Designing a minibinder for DNA topoisomerase

The target is DNA topoisomerase (ATP-hydrolyzing).

Target sequence: MDEDERQMRQQLMLHEALVQAMDRRDEVFKVIEDSQDMDEAIRRVGQLLGLGELGSRAVLELQAKAFTRDRRQAIASFAEELRSRLPDGR

Starting binder sequence: SEEAVRRTFERADRVYDREIRKGGLSKETFRKLSELLVYVILYRAGIHVLYSREELAEKAERIIAELQ

Predicted structure:
């Protein structure tokens, strides 16, 4: 396996996790608000968004400033650019 | 040290913000910011599966230098 491709796929997974979280932010905040602690929030965000632990933990570290239009759009564009560089292999 | 790594990621955040505010990013700068964001996220989340904190800081510093 190409190490560069593996790194790019992990980068893409993380960017997509953030994009999903920001797109469904009302649901994400509701789940976090209803969680007792960080461990529960990680699990429930992962269930909500279909993410593994790494993506879920990344979502919980989003800062409020990430939600400005320019920053959200940058992250979405990063994800699209990474997708364009990777083979279409489901 | 933990303090040095923390300072690196404070700088990374400022550099990331600076480049986003500029707009009109080249494809090369876009890719650097995309990579930098990954290291920032992994650092914030305490995720050290692929890289230690120190390695994350090294990778972030390299990108910061390239964006000078």
């Amino acid at each position: 396996m190409d190490e560069d491709e593996r790194q790019m796929r992990q980068q893409l997974m993380l960017h997509e996790a953030l994009v999903q979280a920001m797109d469904r932010r009302d649901e994400v905040f509701k789940v976090i608000e209803d969680s007792q602690d960080m461990d529960e929030a990680i699990r429930r965000v992962g269930q909500l968004l279909g993410l593994g632990e790494l993506g879920s933990r990344a979502v919980l570290e989003l800062q409020a400033k990430a939600f400005t239009r320019d920053r959200r759009q940058a992250i979405a564009s990063f994800a699209e650019e990474l997708r364009s560089r990777l083979p279409d292999g489901r | 040290s933990e303090e040095a790594v923390r300072r690196t990621f404070e700088r990374a955040d400022r550099v990331y913000d600076r480049e986003i505010r500029k707009g009109g990013l080249s494809k090369e700068t876009f890719r650097k910011l995309s990579e930098l964001l990954v290291y920032v996220i992994l650092y914030r989340a305490g995720i050290h599966v692929l890289y230690s904190r120190e390695e994350l800081a090294e990778k972030a510093e390299r990108i910061i230098a390239e964006l000078q």

All the complexes here are computer models, and every binding outcome is predicted from them rather than measured.

1. We begin with Val38Ser, in the binder's second helix, where valine rests against target Gln11 and Leu14. The mutation is predicted to improve binding greatly, and this becomes the working design. Serine keeps only Gln11, but binder Leu42 and Val49 reach target Gln10 and Leu54, and binder Gly46 gains a backbone hydrogen bond to target Arg57. The smaller side chain may let the helix settle closer.

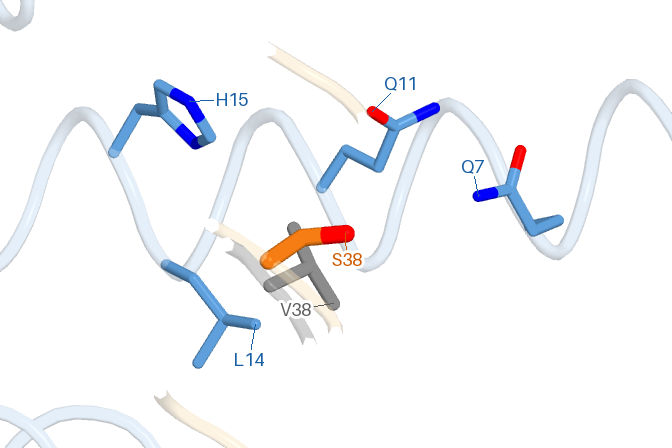
Val38Ser near target Gln11 and Leu14, with the old side chain gray, the new one orange and target residues blue. Here and below, any dashes link polar atoms that lie close in one sampled model; the text goes by what most predictions agree on, which may be fewer bonds.

2. Asp17Lys/Arg44Pro changes a first-helix aspartate, salt-bridged to target Arg71, and a second-helix arginine that touches target Glu61 and hydrogen-bonds to Gln63. The result is a much poorer predicted binder, with no reliable placement. Lysine could repel Arg71, and proline could disrupt the helix.

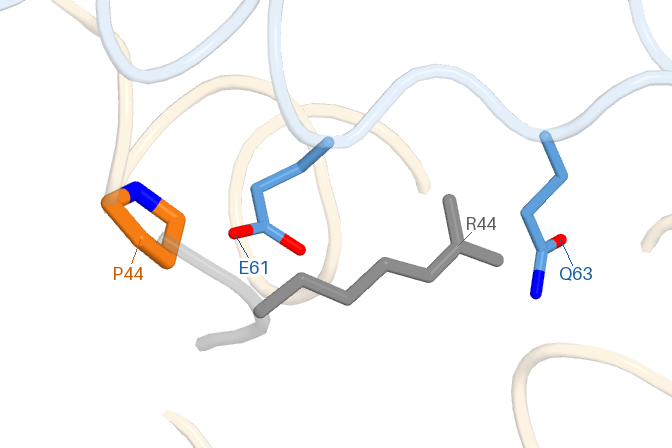
Arg44Pro, overlaid on the earlier pose, near target Glu61 and Gln63.

3. Leu33Tyr replaces a second-helix leucine lying against target Phe78. It is computed to be strongly unfavorable. The binder's position becomes uncertain, perhaps because the space beside Phe78 cannot take a larger, more polar ring.

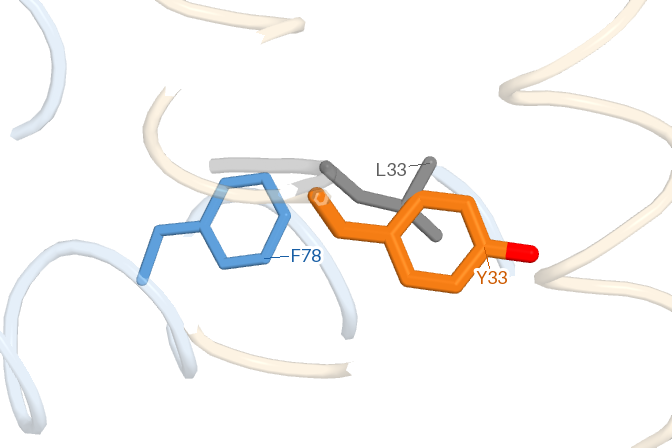
Leu33Tyr beside target Phe78.

4. Next comes Asp13Glu/Ser34Ala/Tyr51Asp. In the binder, first-helix Asp13 has no lasting partner, second-helix Ser34 hydrogen-bonds to target His15 and touches Phe78, and loop residue Tyr51 meets target Gln7. The combination is predicted to impair binding severely. Glu13 forms a salt bridge with target Lys65, but Ala34 keeps only Phe78, Asp51 disengages, and binder Leu50 leaves target Arg6. These losses may together outweigh the new bridge.

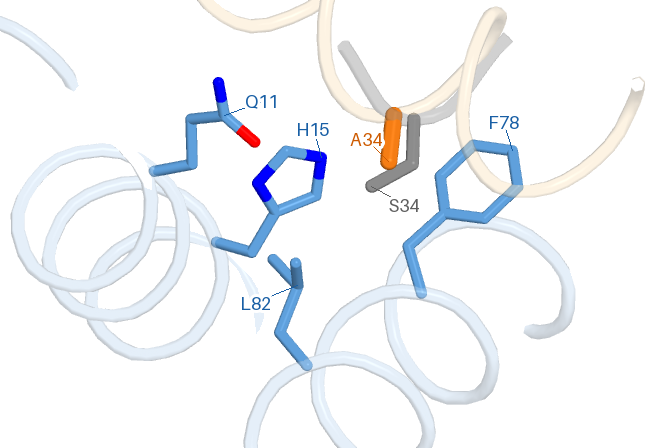
Ser34Ala among target Gln11, His15, Phe78 and Leu82.

5. Asp17Pro/Leu42Glu/Arg44Lys alters the partners of target Arg71, Glu61 and Gln63, plus a second-helix leucine touching target Gln10 and Leu14. This design is a far poorer predicted binder and has no dependable pose. Proline in a helix and a charge against Leu14 are both plausible causes.

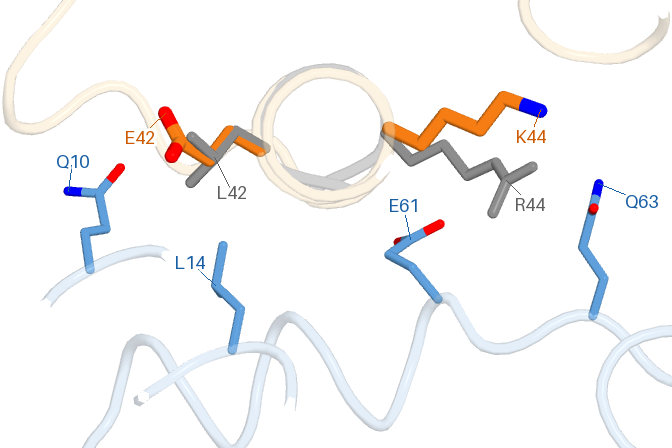
Leu42Glu/Arg44Lys, overlaid on the earlier pose, near target Gln10, Leu14, Glu61 and Gln63.

6. Phe30Ala removes a second-helix ring that sits against target Ser77, Phe78 and Glu81. The mutation is computed to be highly unfavorable. Alanine only grazes Phe78, binder Leu37 loses that residue, and the contacts gained by binder Gly46 and Val49 disappear. Bulk here seems to help seat the whole helix.

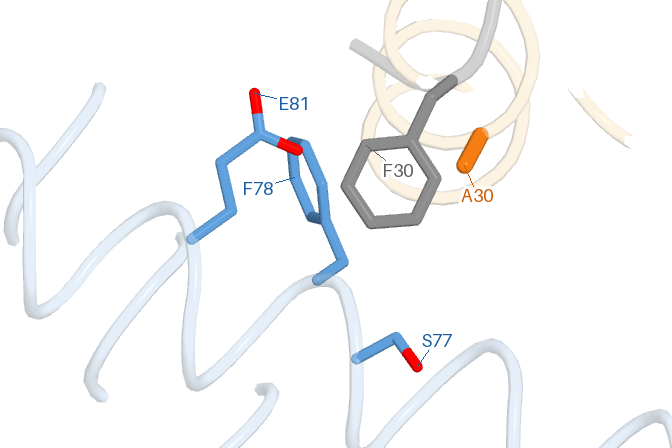
Phe30Ala beside target Ser77, Phe78 and Glu81.

7. Phe30Glu/Ser34Asp replaces that same ring and the serine contacting target His15 and Phe78. The pair is predicted to impair binding sharply. No convincing complex emerges, possibly because carboxylates are costly to bury around Phe78, close to the target's acidic Glu81.

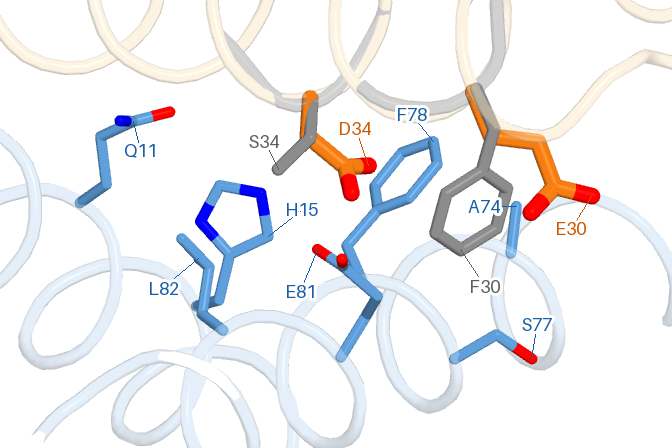
Phe30Glu/Ser34Asp, overlaid on the earlier pose, near target His15, Phe78 and Glu81.

8. Phe30Ala/Ser38Val trims the ring beside target Phe78 and restores valine where serine touches target Gln11. We get a much poorer predicted binder. Val38 retains Gln11, but Ala30 scarcely reaches Phe78, binder Arg31 loses its packing against target Glu81, and binder Ser34 stops hydrogen-bonding to target His15. Designs 1 and 6 suggest that both mutations contribute.

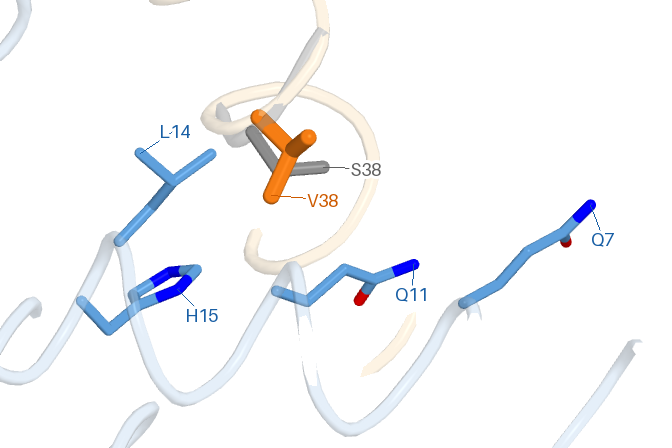
Ser38Val among target Gln7, Gln11, Leu14 and His15.

9. In Ser34Leu/Leu42Val/Ile47Trp, the outgoing serine contacts target His15 and Phe78, the leucine Gln10 and Leu14, and the loop isoleucine Leu54. The set is computed to be very unfavorable, leaving the pose unresolved. Crowding by the larger residues at 34 and 47 is one possibility.

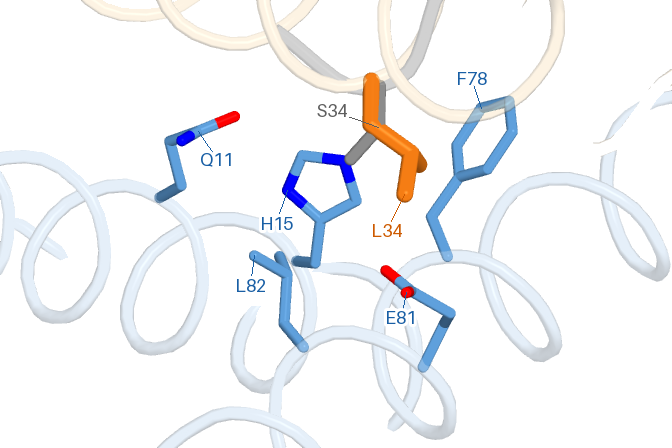
Ser34Leu, overlaid on the earlier pose, near target His15, Phe78 and Leu82.

10. Leu50Glu changes a loop leucine that leans on target Arg6 and Gln10. It is predicted to impair binding. Glutamate forms a salt bridge with Arg6 and a hydrogen bond with target Gln7, while binder Ile41 and Leu42 gain packing. However, binder Ser34 loses its backbone hydrogen bond to target His15, and binder Ala45 and Gly46 lose theirs to target Arg57, which may cost more.

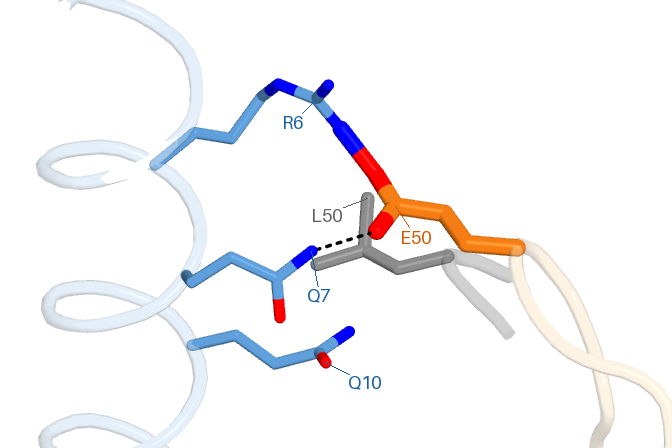
Leu50Glu near target Arg6, Gln7 and Gln10.

11. Ile20Lys/Leu37His/Arg44His spans the first and second helices. The isoleucine brushes target Asp70, Arg71 and Ala74, the leucine lies against Ile75 and Phe78, and the arginine meets Glu61 and Gln63. This is a far poorer predicted binder. It adopts a different pose, with Lys20 grazing target Glu81, His37 touching Phe78 and His44 hydrogen-bonding to Arg71. The original side chains probably help set the binder's orientation.

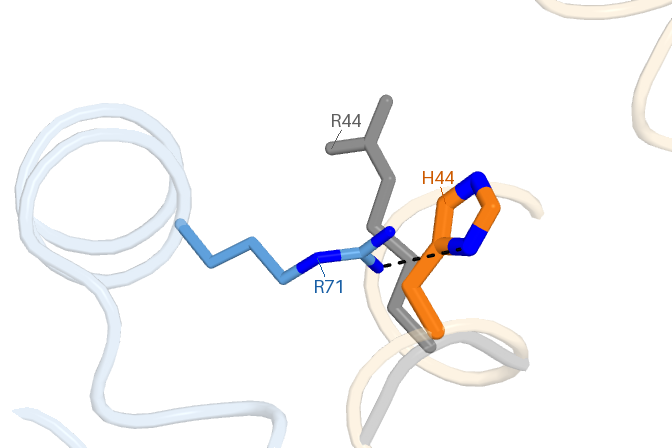
Arg44His near target Arg71, with the earlier binder overlaid on the new pose.

12. Ser38Arg/Tyr39Asn changes second-helix neighbors, the serine touching target Gln11 and the tyrosine hydrogen-bonding to target Gln7. Together they are computed to be strongly unfavorable, and the binder cannot be placed with confidence. Arginine may be too large for position 38, though removing the tyrosine could also matter.

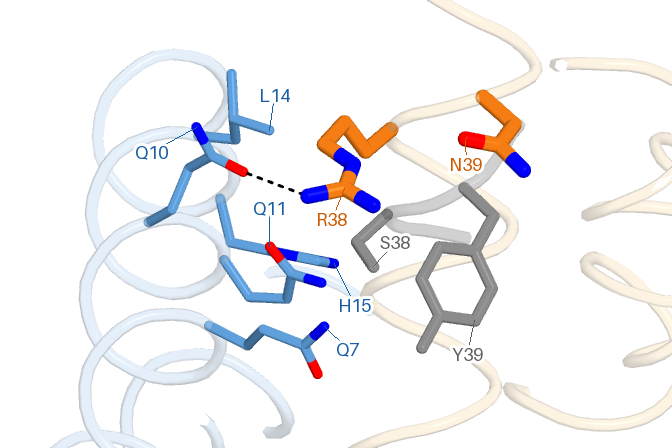
Ser38Arg/Tyr39Asn near target Gln7, Gln11 and Leu14.

13. Phe30Met/Ile47Ala/Leu50Glu replaces the ring against target Ser77, Phe78 and Glu81, and loop residues touching target Leu54, Arg6 and Gln10. The combination is predicted to improve binding and becomes the working design. Met30 holds Ser77 and Phe78, Ala47 has no lasting contact, and Glu50 pairs with Arg6, though near the like charge of target Glu3. Binder Ile41 and Leu42 gain target Leu14 and Leu54, while binder Ser34 loses its hydrogen bonding to target His15 and binder Leu37 leaves Phe78. Since Leu50Glu alone is unfavorable, the benefit presumably depends on one or both of its companions.

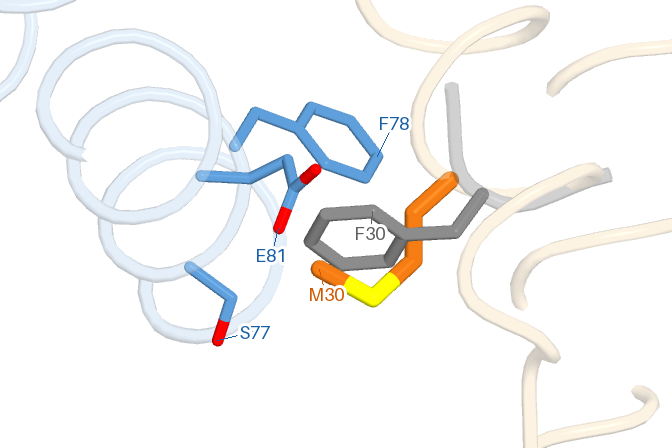
Phe30Met beside target Ser77, Phe78 and Glu81.

14. Leu42Ile reshapes a side chain now touching target Leu14 and Leu54. Predicted binding is essentially unchanged, so the working design keeps leucine. Isoleucine retains only Leu14, while binder Leu25 reaches target Phe78, perhaps an even trade.

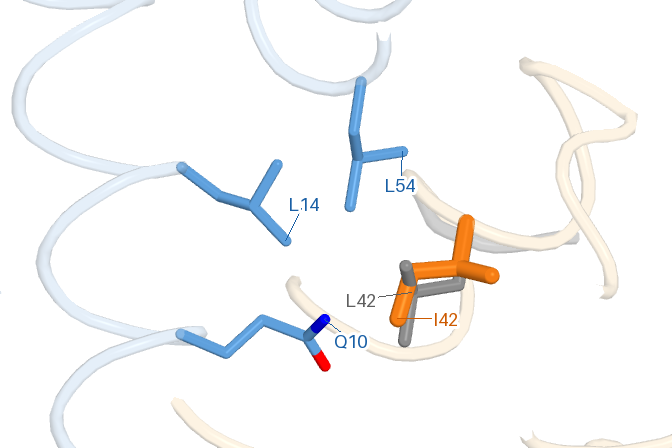
Leu42Ile near target Gln10, Leu14 and Leu54.

15. Tyr16Ala/Asp17Pro/Arg31Pro alters helical residues: the tyrosine touches target Phe78, the aspartate pairs with Lys65 and Arg71, and the arginine pairs with Glu81 beside Arg85. The design is a much poorer predicted binder. Ala16 loses contact, and the prolines touch Arg71 and Arg85 without salt bridges. Although binder Asp13 takes over Lys65 and Arg71, that probably cannot offset lost contacts and strained helices.

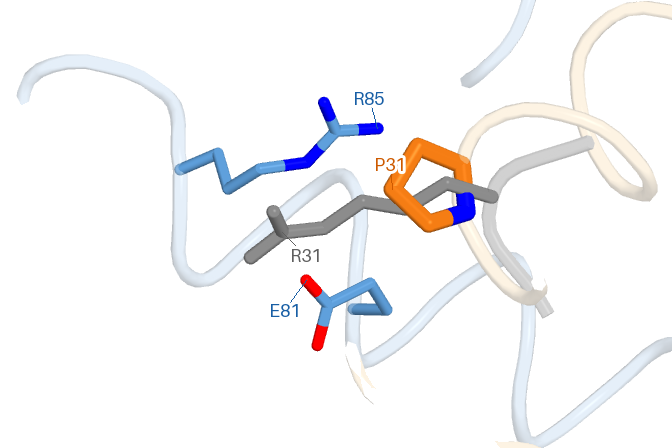
Arg31Pro beside target Glu81 and Arg85.

16. Arg31Tyr/Ser34Phe/Arg44Asn replaces the arginine paired with target Glu81, the serine against Phe78 and the arginine at Glu61 and Gln63. It is predicted to impair binding greatly. Tyr31 hydrogen-bonds to target Glu81 and Arg85, and Phe34 spreads across target Gln11, Leu12, His15, Phe78 and Leu82, but Asn44 hardly reaches its partners. The added contacts do not explain the outcome; lost arginine interactions or crowding might.

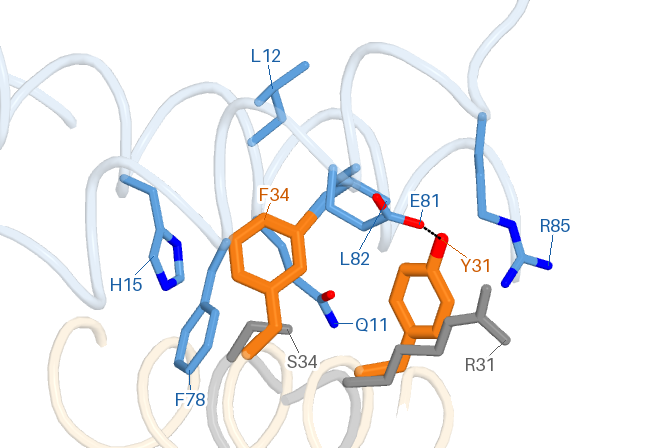
Arg31Tyr/Ser34Phe among target His15, Phe78, Glu81, Leu82 and Arg85.

17. Ser34Ala/Glu35Ala changes second-helix residues touching target Phe78 and Gln11, respectively. The pair is computed to be favorable and joins the working design. Ala34 adds target Leu82, while Ala35 only brushes Gln11. Binder Ile20 and Leu25 reach Phe78, and binder Lys27 meets target Glu81, although Ile20 leaves target Asp70 and binder Ile41 leaves target Leu14. Alanine favors helices and may suit this nonpolar patch. Unlike in design 4, the serine has no hydrogen bond to lose, though the accompanying mutations differ too.

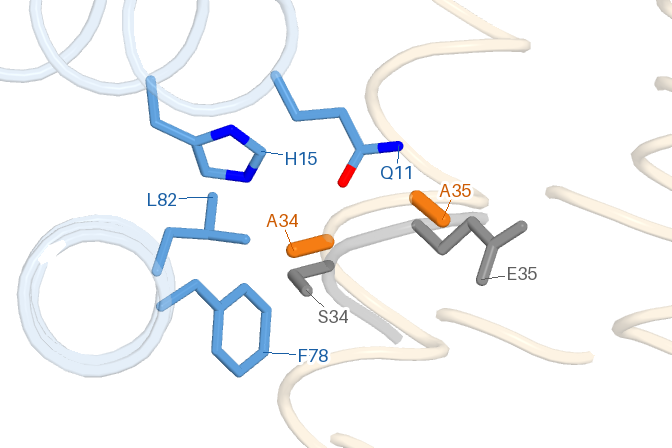
Ser34Ala/Glu35Ala near target Gln11, His15, Phe78 and Leu82.

Design 17 is the best overall and a far better predicted binder than the start. It carries Phe30Met/Ser34Ala/Glu35Ala/Ser38Ser's parent change aside, its full set is Phe30Met/Ser34Ala/Glu35Ala/Val38Ser/Ile47Ala/Leu50Glu, and its interface is modeled with confidence.

Final sequence: SEEAVRRTFERADRVYDREIRKGGLSKETMRKLAALLSYVILYRAGAHVEYSREELAEKAERIIAELQ

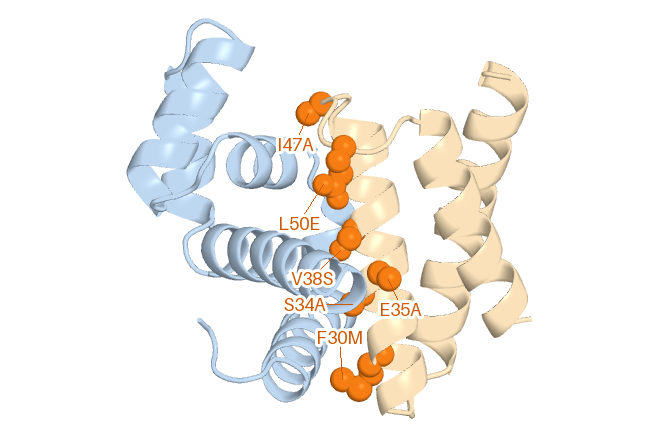
The final complex, with the target pale blue, the binder pale orange and side chains that differ from the start as orange spheres.

What does this target want? The predictions favor a largely nonpolar cluster around target Phe78, built from binder Tyr16, Ile20, Leu25, Met30, Leu33 and Ala34, with a substantial side chain at 30 and a small one at 34. Binder Leu37, Ile41 and Leu42 extend this surface toward target Ile75, Ala58, Leu14 and Leu54. Serine at binder position 38 gives the clearest single gain.

Around the edge, the favored design places binder Asp17 by target Lys65 and Arg71, binder Arg31 by target Glu81, and binder Arg44 by target Glu61 and Gln63, although none is mutated alone. Binder Glu50 pairs with target Arg6 but is favored only in combination. The predictions argue against alanine at 30 and tyrosine at 33 and, less directly, against helical prolines, charges on the nonpolar face and bulky residues at 34 or 38.